The target is an ester cyclase from a bacterium of the Terrabacteria group, possibly one domain of the full protein.

Target sequence: MSTSTNEAIYRRLIEEGFNQGNLAVCDEIVAAGALEHQRGGGGDGTEGAKNTIKYLRSVFADFHITIDELVAVGDKVWARQRGGGTNIGSFAGQPPTGKTAFIDVIDIARFENGKMVEHWGVADQLGMMQALGLMRSPAART

Its site combines helical residues (Gln20, Leu23, Lys54, Arg57, Ser58), strand residues (Thr86, Gly98, Thr100, Phe102) and loop residues (Gly21, Phe60, Ala61, Asp62, Ile88, Pro96, Thr97). The binder is a nanobody, numbered sequentially along its chain.

Starting sequence: QVQLVESGGGLVQAGGSLRLSCAASGSVSSDNVMGWYRQAPGKQRELVAAILPDGSIIYADSVKGRFTLSRDNAKNTVYLQMNSLKPEDTAVYYCNVNSLPTYWGQGTQVTVSS

Co-folded model of the target and the binder:
Amino acid sequence: MSTSTNEAIYRRLIEEGFNQGNLAVCDEIVAAGALEHQRGGGGDGTEGAKNTIKYLRSVFADFHITIDELVAVGDKVWARQRGGGTNIGSFAGQPPTGKTAFIDVIDIARFENGKMVEHWGVADQLGMMQALGLMRSPAART
Amino acid sequence: QVQLVESGGGLVQAGGSLRLSCAASGSVSSDNVMGWYRQAPGKQRELVAAILPDGSIIYADSVKGRFTLSRDNAKNTVYLQMNSLKPEDTAVYYCNVNSLPTYWGQGTQVTVSS
């Protein structure tokens, strides 16, 4: 089925799942055996996706992902995004800071029969640490 | 599943005070963060204050020392005492329960005139 269908399904996962905290959308969109390649996430499958959403929304108030660019090619969706919110939970084992930050995110999702079956992602975790004041630049210590 | 009833907004002169309240009903866990957000015209919604499950409170820098958040757990109600109000505090104030999914109140207008 068309790449435009995969784009619509991906956008729905982002908006309903990540941006609104509706975990049930993961049951509709993410295959039970989906492979998760991003380290530090919630793991594989539908439950992995739910765990990722739970974690992010526990760390950031009003957690939000903005899709800046998206391309659907073949069985994959490729997205350049920004994600974040206000730090109200533990991040990297640190107490909440109350600071608001958004970082760059690159996301890749592969689809089969209208379900996400594989995911890769990279988020600017160093940038988030710095924006929250949890990591100091070596230059700042000179 | 969760209903939020907000009250206490209105018009006030700069330097004045208002007290907002938000009563949550339905299935609200003590593990859920509750708080207040605001949105001024043409701006993104921003956190004002949130109370965490352990009772600690986070304030936006712009309101620290002027606003005080408190919670009555028996009533599932949060209160925002807003003192020393400034025109830049003018916004629609929204109550939030950071559950899955998240729930928002309808908003209450706060207008601070000079």

All structures and binding outcomes here are computed predictions, with nothing measured. Each variant is made from the best design so far and compared with it.

We begin with L100I in CDR3, where the leucine rests against the target's Gly21, Lys54 and Arg57. The mutation is predicted to impair binding. The variant cannot be placed reliably on the target, so we can only guess that isoleucine's shape fits this surface less well.

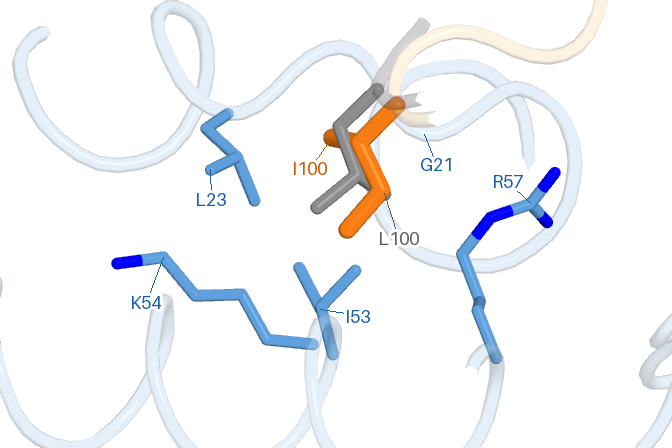
L100I near target Gly21, Lys54 and Arg57, with the old side chain gray, the new one orange and target residues blue. Each close-up shows one of several predicted models, with close polar atoms joined by dashes; the text follows the consensus of the predictions, so the two can differ.

T102D replaces a CDR3 threonine whose backbone hydrogen-bonds to the backbone of target Gln20. Predicted affinity increases greatly, and this becomes the best design so far. Asp102 forms a salt bridge with target Arg57, and the charge pairing apparently outweighs losing both the backbone bond and a contact between binder Ile58 and target Ile88.

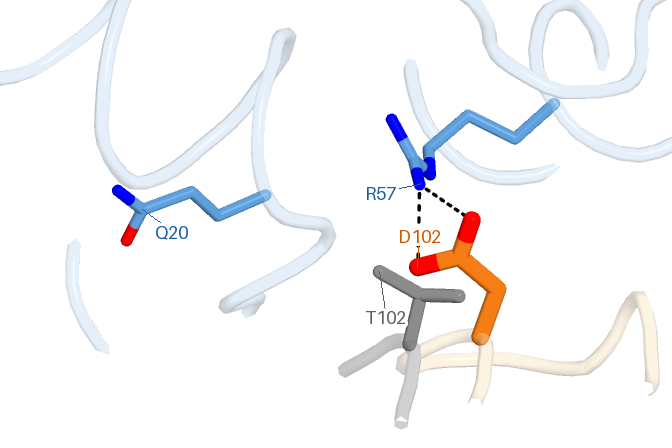
T102D with target Gln20 and Arg57.

D102W exchanges that aspartate, the partner of target Arg57, for tryptophan. The predicted effect is strongly negative. No dependable binding mode emerges, plausibly because the bulky, neutral indole cannot supply a salt bridge.

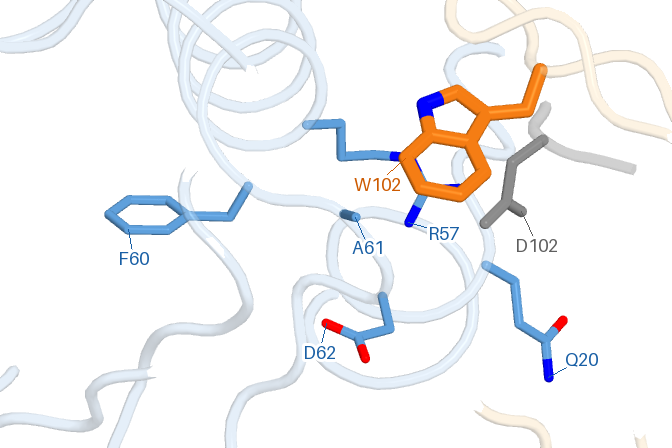
D102W with target Gln20, Arg57 and residues 60 to 62.

Elsewhere in CDR3, Asn98 hydrogen-bonds to the backbone of target Arg57 and touches Ala61; N98V makes it a valine. This is predicted to impair binding severely. The docking is uncertain, but a valine side chain has no polar group with which to keep that bond.

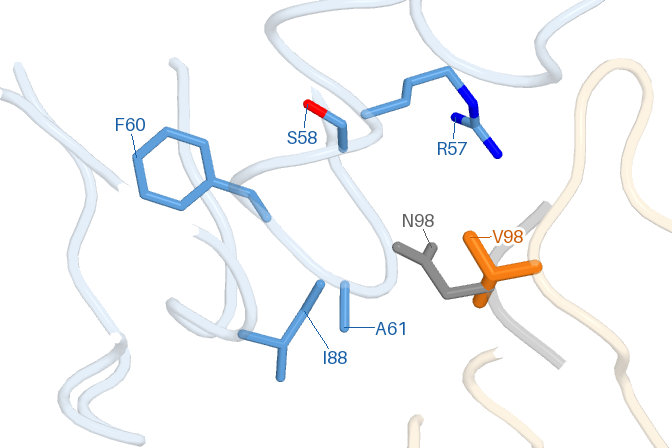
N98V with target Arg57, Ser58, Phe60, Ala61 and Ile88.

L100D puts a carboxylate in place of the CDR3 leucine, which in the best design so far lies against target Lys54 and Arg57. Predicted affinity decreases sharply, and the complex is not modelled with confidence. Despite the positive charges nearby, this position probably needs a nonpolar group against the aliphatic stems of those side chains.

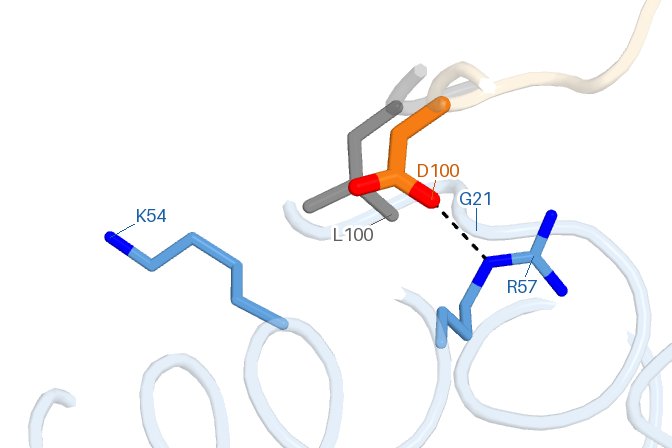
L100D with target Gly21, Lys54 and Arg57.

N98F offers an aromatic ring where the binder's asparagine meets target Ala61 and the Arg57 backbone. The predicted effect is heavily negative. There is no trustworthy pose to inspect, though phenylalanine adds bulk and cannot replace the amide's hydrogen bond.

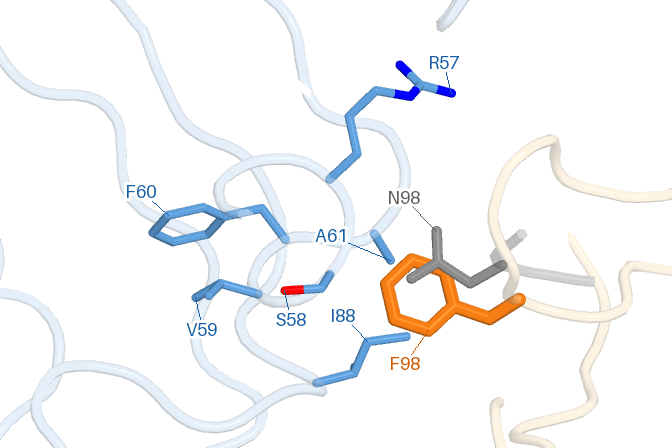
N98F with target residues 57 to 61 and Ile88.

In CDR2, L52I alters a leucine that sits against target Pro96. Here predicted affinity decreases. Ile52 only grazes Ile88 and Pro96, suggesting that moving the branch toward the backbone loosens the fit to this nonpolar patch.

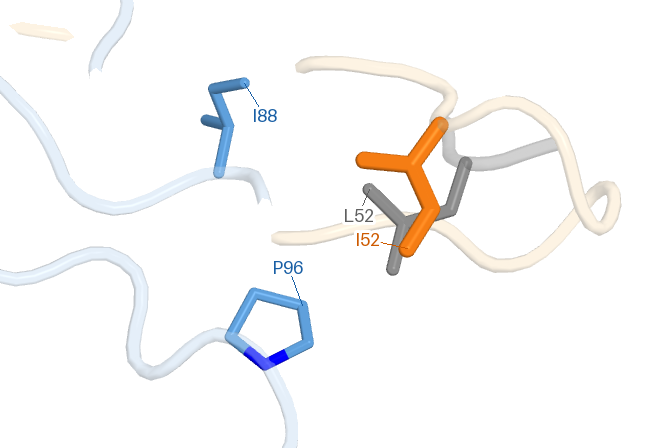
L52I with target Ile88 and Pro96.

N98H tries histidine for the CDR3 asparagine that contacts target Ala61 and bonds to the Arg57 backbone. Binding is predicted to be much impaired. Yet His98 keeps both interactions, while framework Tyr37 loses touch with target Thr86. The contacts do not fully explain so large a drop; perhaps the ring displaces its surroundings.

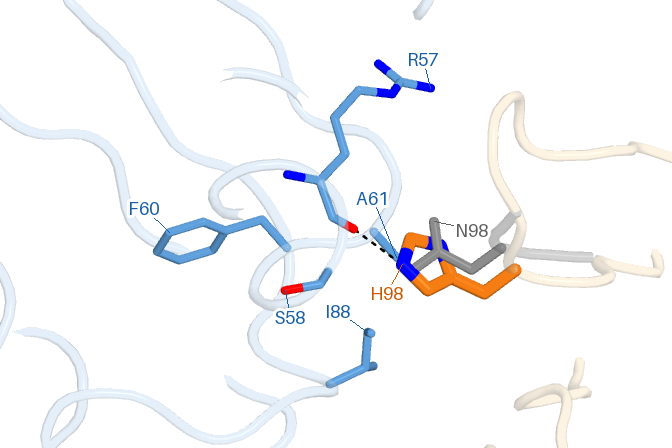
N98H with target Arg57, Ser58, Phe60, Ala61 and Ile88.

With N98W, tryptophan takes over from the same asparagine beside target Arg57 and Ala61. The result is a large decrease in predicted affinity, with no reliable placement of the binder. Indole can donate a hydrogen bond, but is probably too big here.

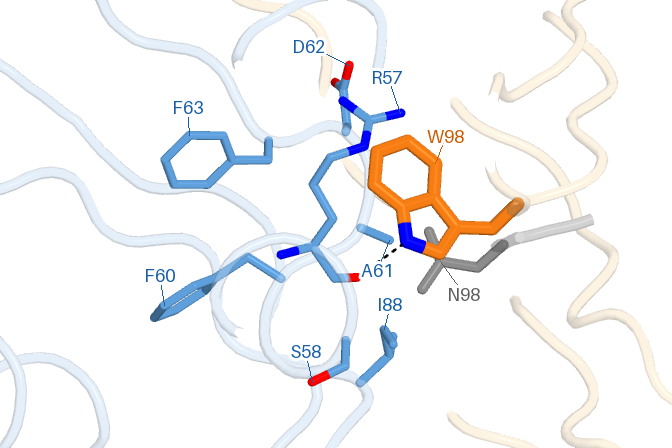
N98W with target Arg57, Ser58, residues 60 to 63 and Ile88.

L100V shortens the CDR3 leucine lying on target Lys54 and Arg57. The predicted effect is positive, and Val100 joins Asp102 in the best design so far. The valine contacts target Gly21, Leu23 and Arg57, and neighboring binder Pro101 now reaches Gly21. A smaller nonpolar group may let the loop settle closer. Branching alone is an unlikely explanation, since isoleucine branches similarly and fared worse, albeit before Asp102 was present.

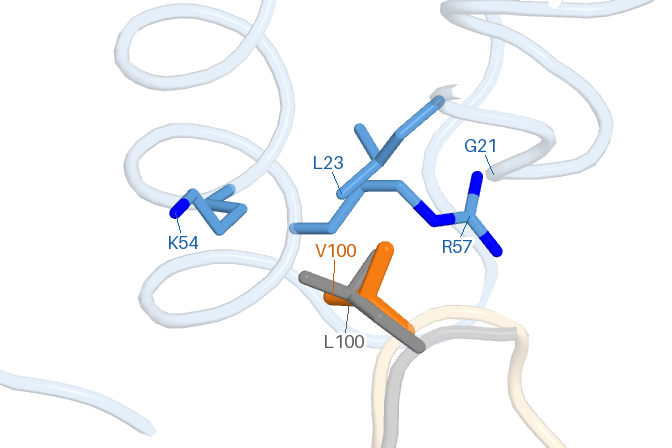
L100V with target Gly21, Leu23, Lys54 and Arg57.

L52Y enlarges the CDR2 leucine that touches target Pro96. It is predicted to impair binding substantially, even though Tyr52 contacts Ile88 and Pro96 and hydrogen-bonds to the Ile88 backbone. Binder Tyr37 picks up target Ala61, while Asn98 trades Ala61 for Ile88. That rearrangement may be costly, but the contacts give no clear answer.

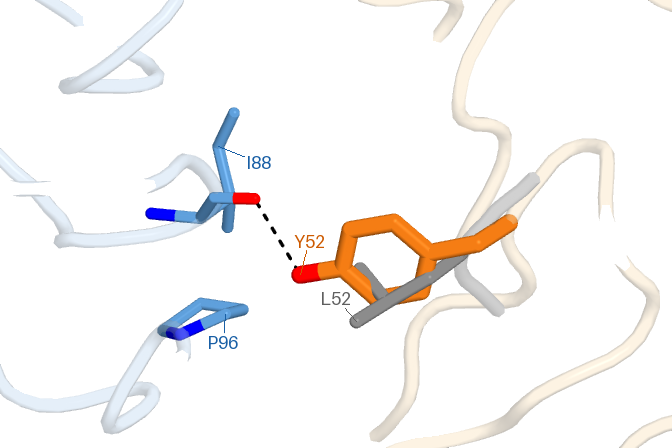
L52Y with target Ile88 and Pro96.

D102M substitutes methionine for the CDR3 aspartate paired with target Arg57. Predicted affinity falls steeply. The nanobody shifts, leaving Met102 just brushing target Ser58. Framework Arg45 loses its salt bridge to target Asp62, and Leu47 leaves Thr86 and Gly98, while binder Val33, Tyr37 and Gln44 find target Pro96, Ala61 and Gln20, respectively. The aspartate seems to help hold the whole orientation.

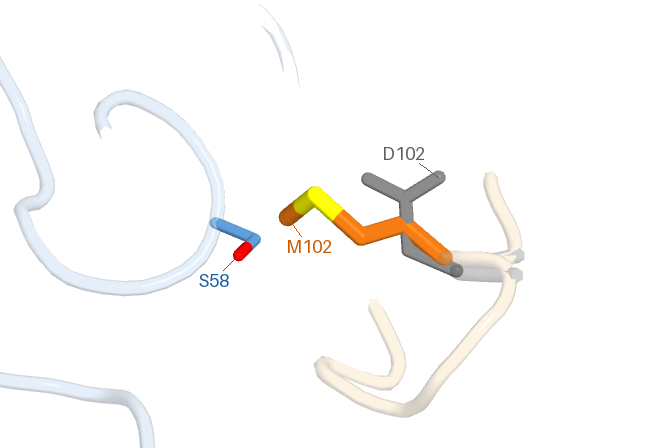
D102M with target Ser58, the old binder laid onto the new pose.

N98L brings in a leucine, close in shape to the asparagine that engages target Ala61 and the Arg57 backbone. The predicted effect is strongly negative, and the pose is uncertain. Taken with the histidine result, this suggests that the position needs both hydrogen bonding and compact size.

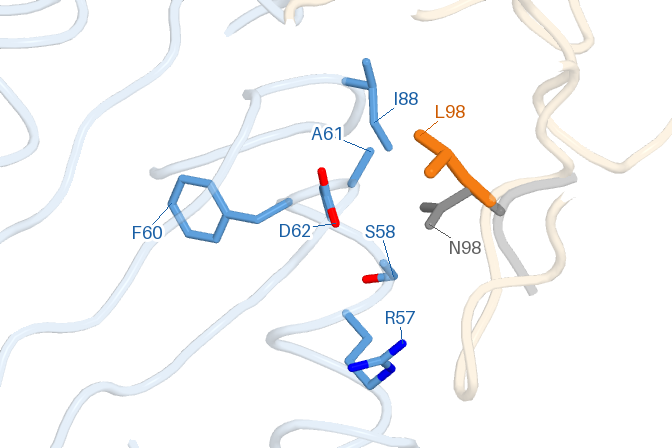
N98L with target Arg57, Ala61 and their neighbors, the variant laid onto the earlier design's pose.

D102T restores the original CDR3 threonine in place of the aspartate that bridges to target Arg57. The reversal is predicted to impair binding greatly, and no convincing complex results. Even with Val100 present, a small polar group apparently cannot stand in for the charge.

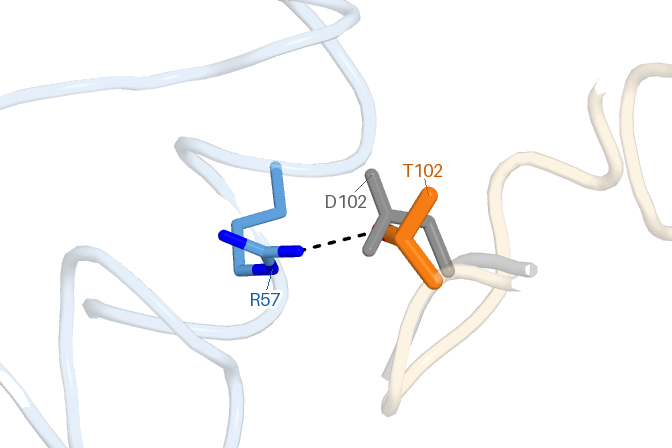
D102T with target Arg57.

In CDR1, V33M lengthens a valine that only skims target Ile88. Predicted affinity decreases markedly. Met33 does reach Ala61 and Ile88; binder Tyr37 gains contact with target Asp62 and a hydrogen bond to Thr86, and Leu52 meets Ile88. However, binder Leu47 and Ile58 lose target Gly98 and Pro96, respectively, so the longer side chain may lever that edge of the interface away.

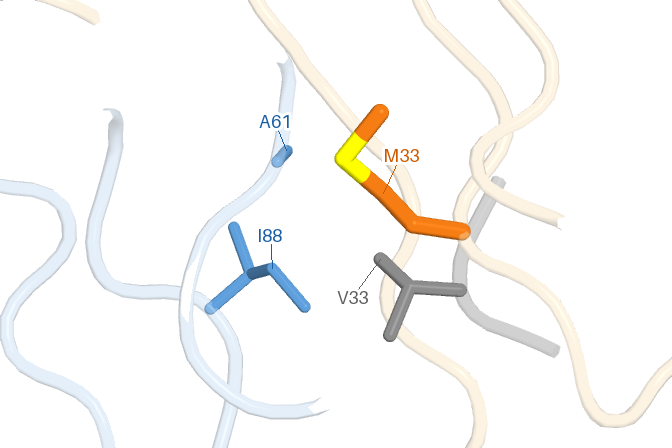
V33M with target Ala61 and Ile88.

V33P puts proline at the same CDR1 position, where valine lightly touches target Ile88. This is predicted to improve binding, and the mutation is kept. Pro33 makes equally little contact, but binder Tyr37 gains target Ala61 and binder Ile58 gains Thr97. The benefit is probably indirect, with a compact, rigid residue helping its neighbors seat.

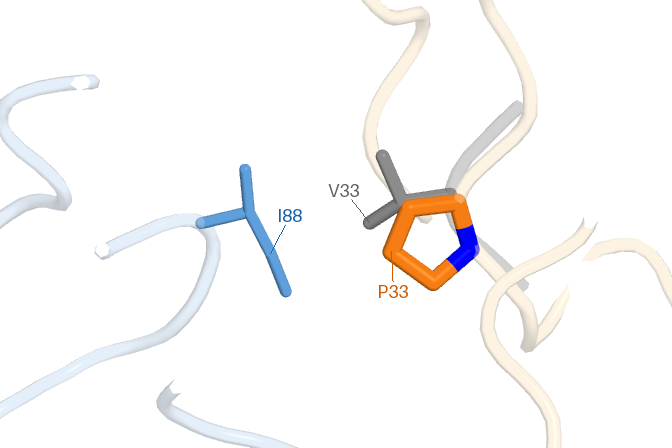
V33P with target Ile88.

The best design overall carries V33P, L100V and T102D. Its interface is modelled confidently, and its predicted affinity is far higher than that of the starting design.

Final sequence: QVQLVESGGGLVQAGGSLRLSCAASGSVSSDNPMGWYRQAPGKQRELVAAILPDGSIIYADSVKGRFTLSRDNAKNTVYLQMNSLKPEDTAVYYCNVNSVPDYWGQGTQVTVSS

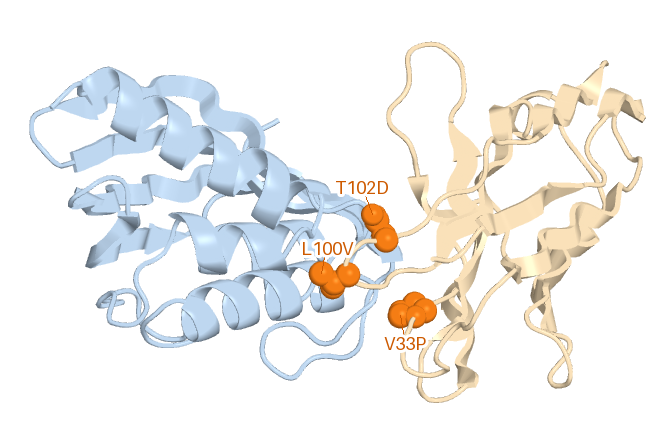
The final complex, with the target pale blue, the binder pale orange and side chains that differ from the start as orange spheres.

For this target, the predictions favor a CDR3 built around its Arg57: aspartate at binder position 102 to pair with the charge, asparagine at 98 to bond to the backbone, and a small nonpolar valine at 100 to lie against it and the nearby Gly21 and Leu23. They also favor compact proline at binder position 33 and keeping leucine at 52.

The rest of the modelled interface rests on binder residues that were never varied. Arg45 pairs with target Asp62, which Trp104 also touches, while Tyr37 covers Ala61 and Thr86, Leu47 covers Thr86 and Gly98, and Ile58 lies along Pro96 to Gly98. The predictions argue against neutral residues at binder position 102, nonpolar or ring-bearing ones at 98, aspartate or isoleucine at 100, and extra bulk at 33 or 52, even when it brings new contacts.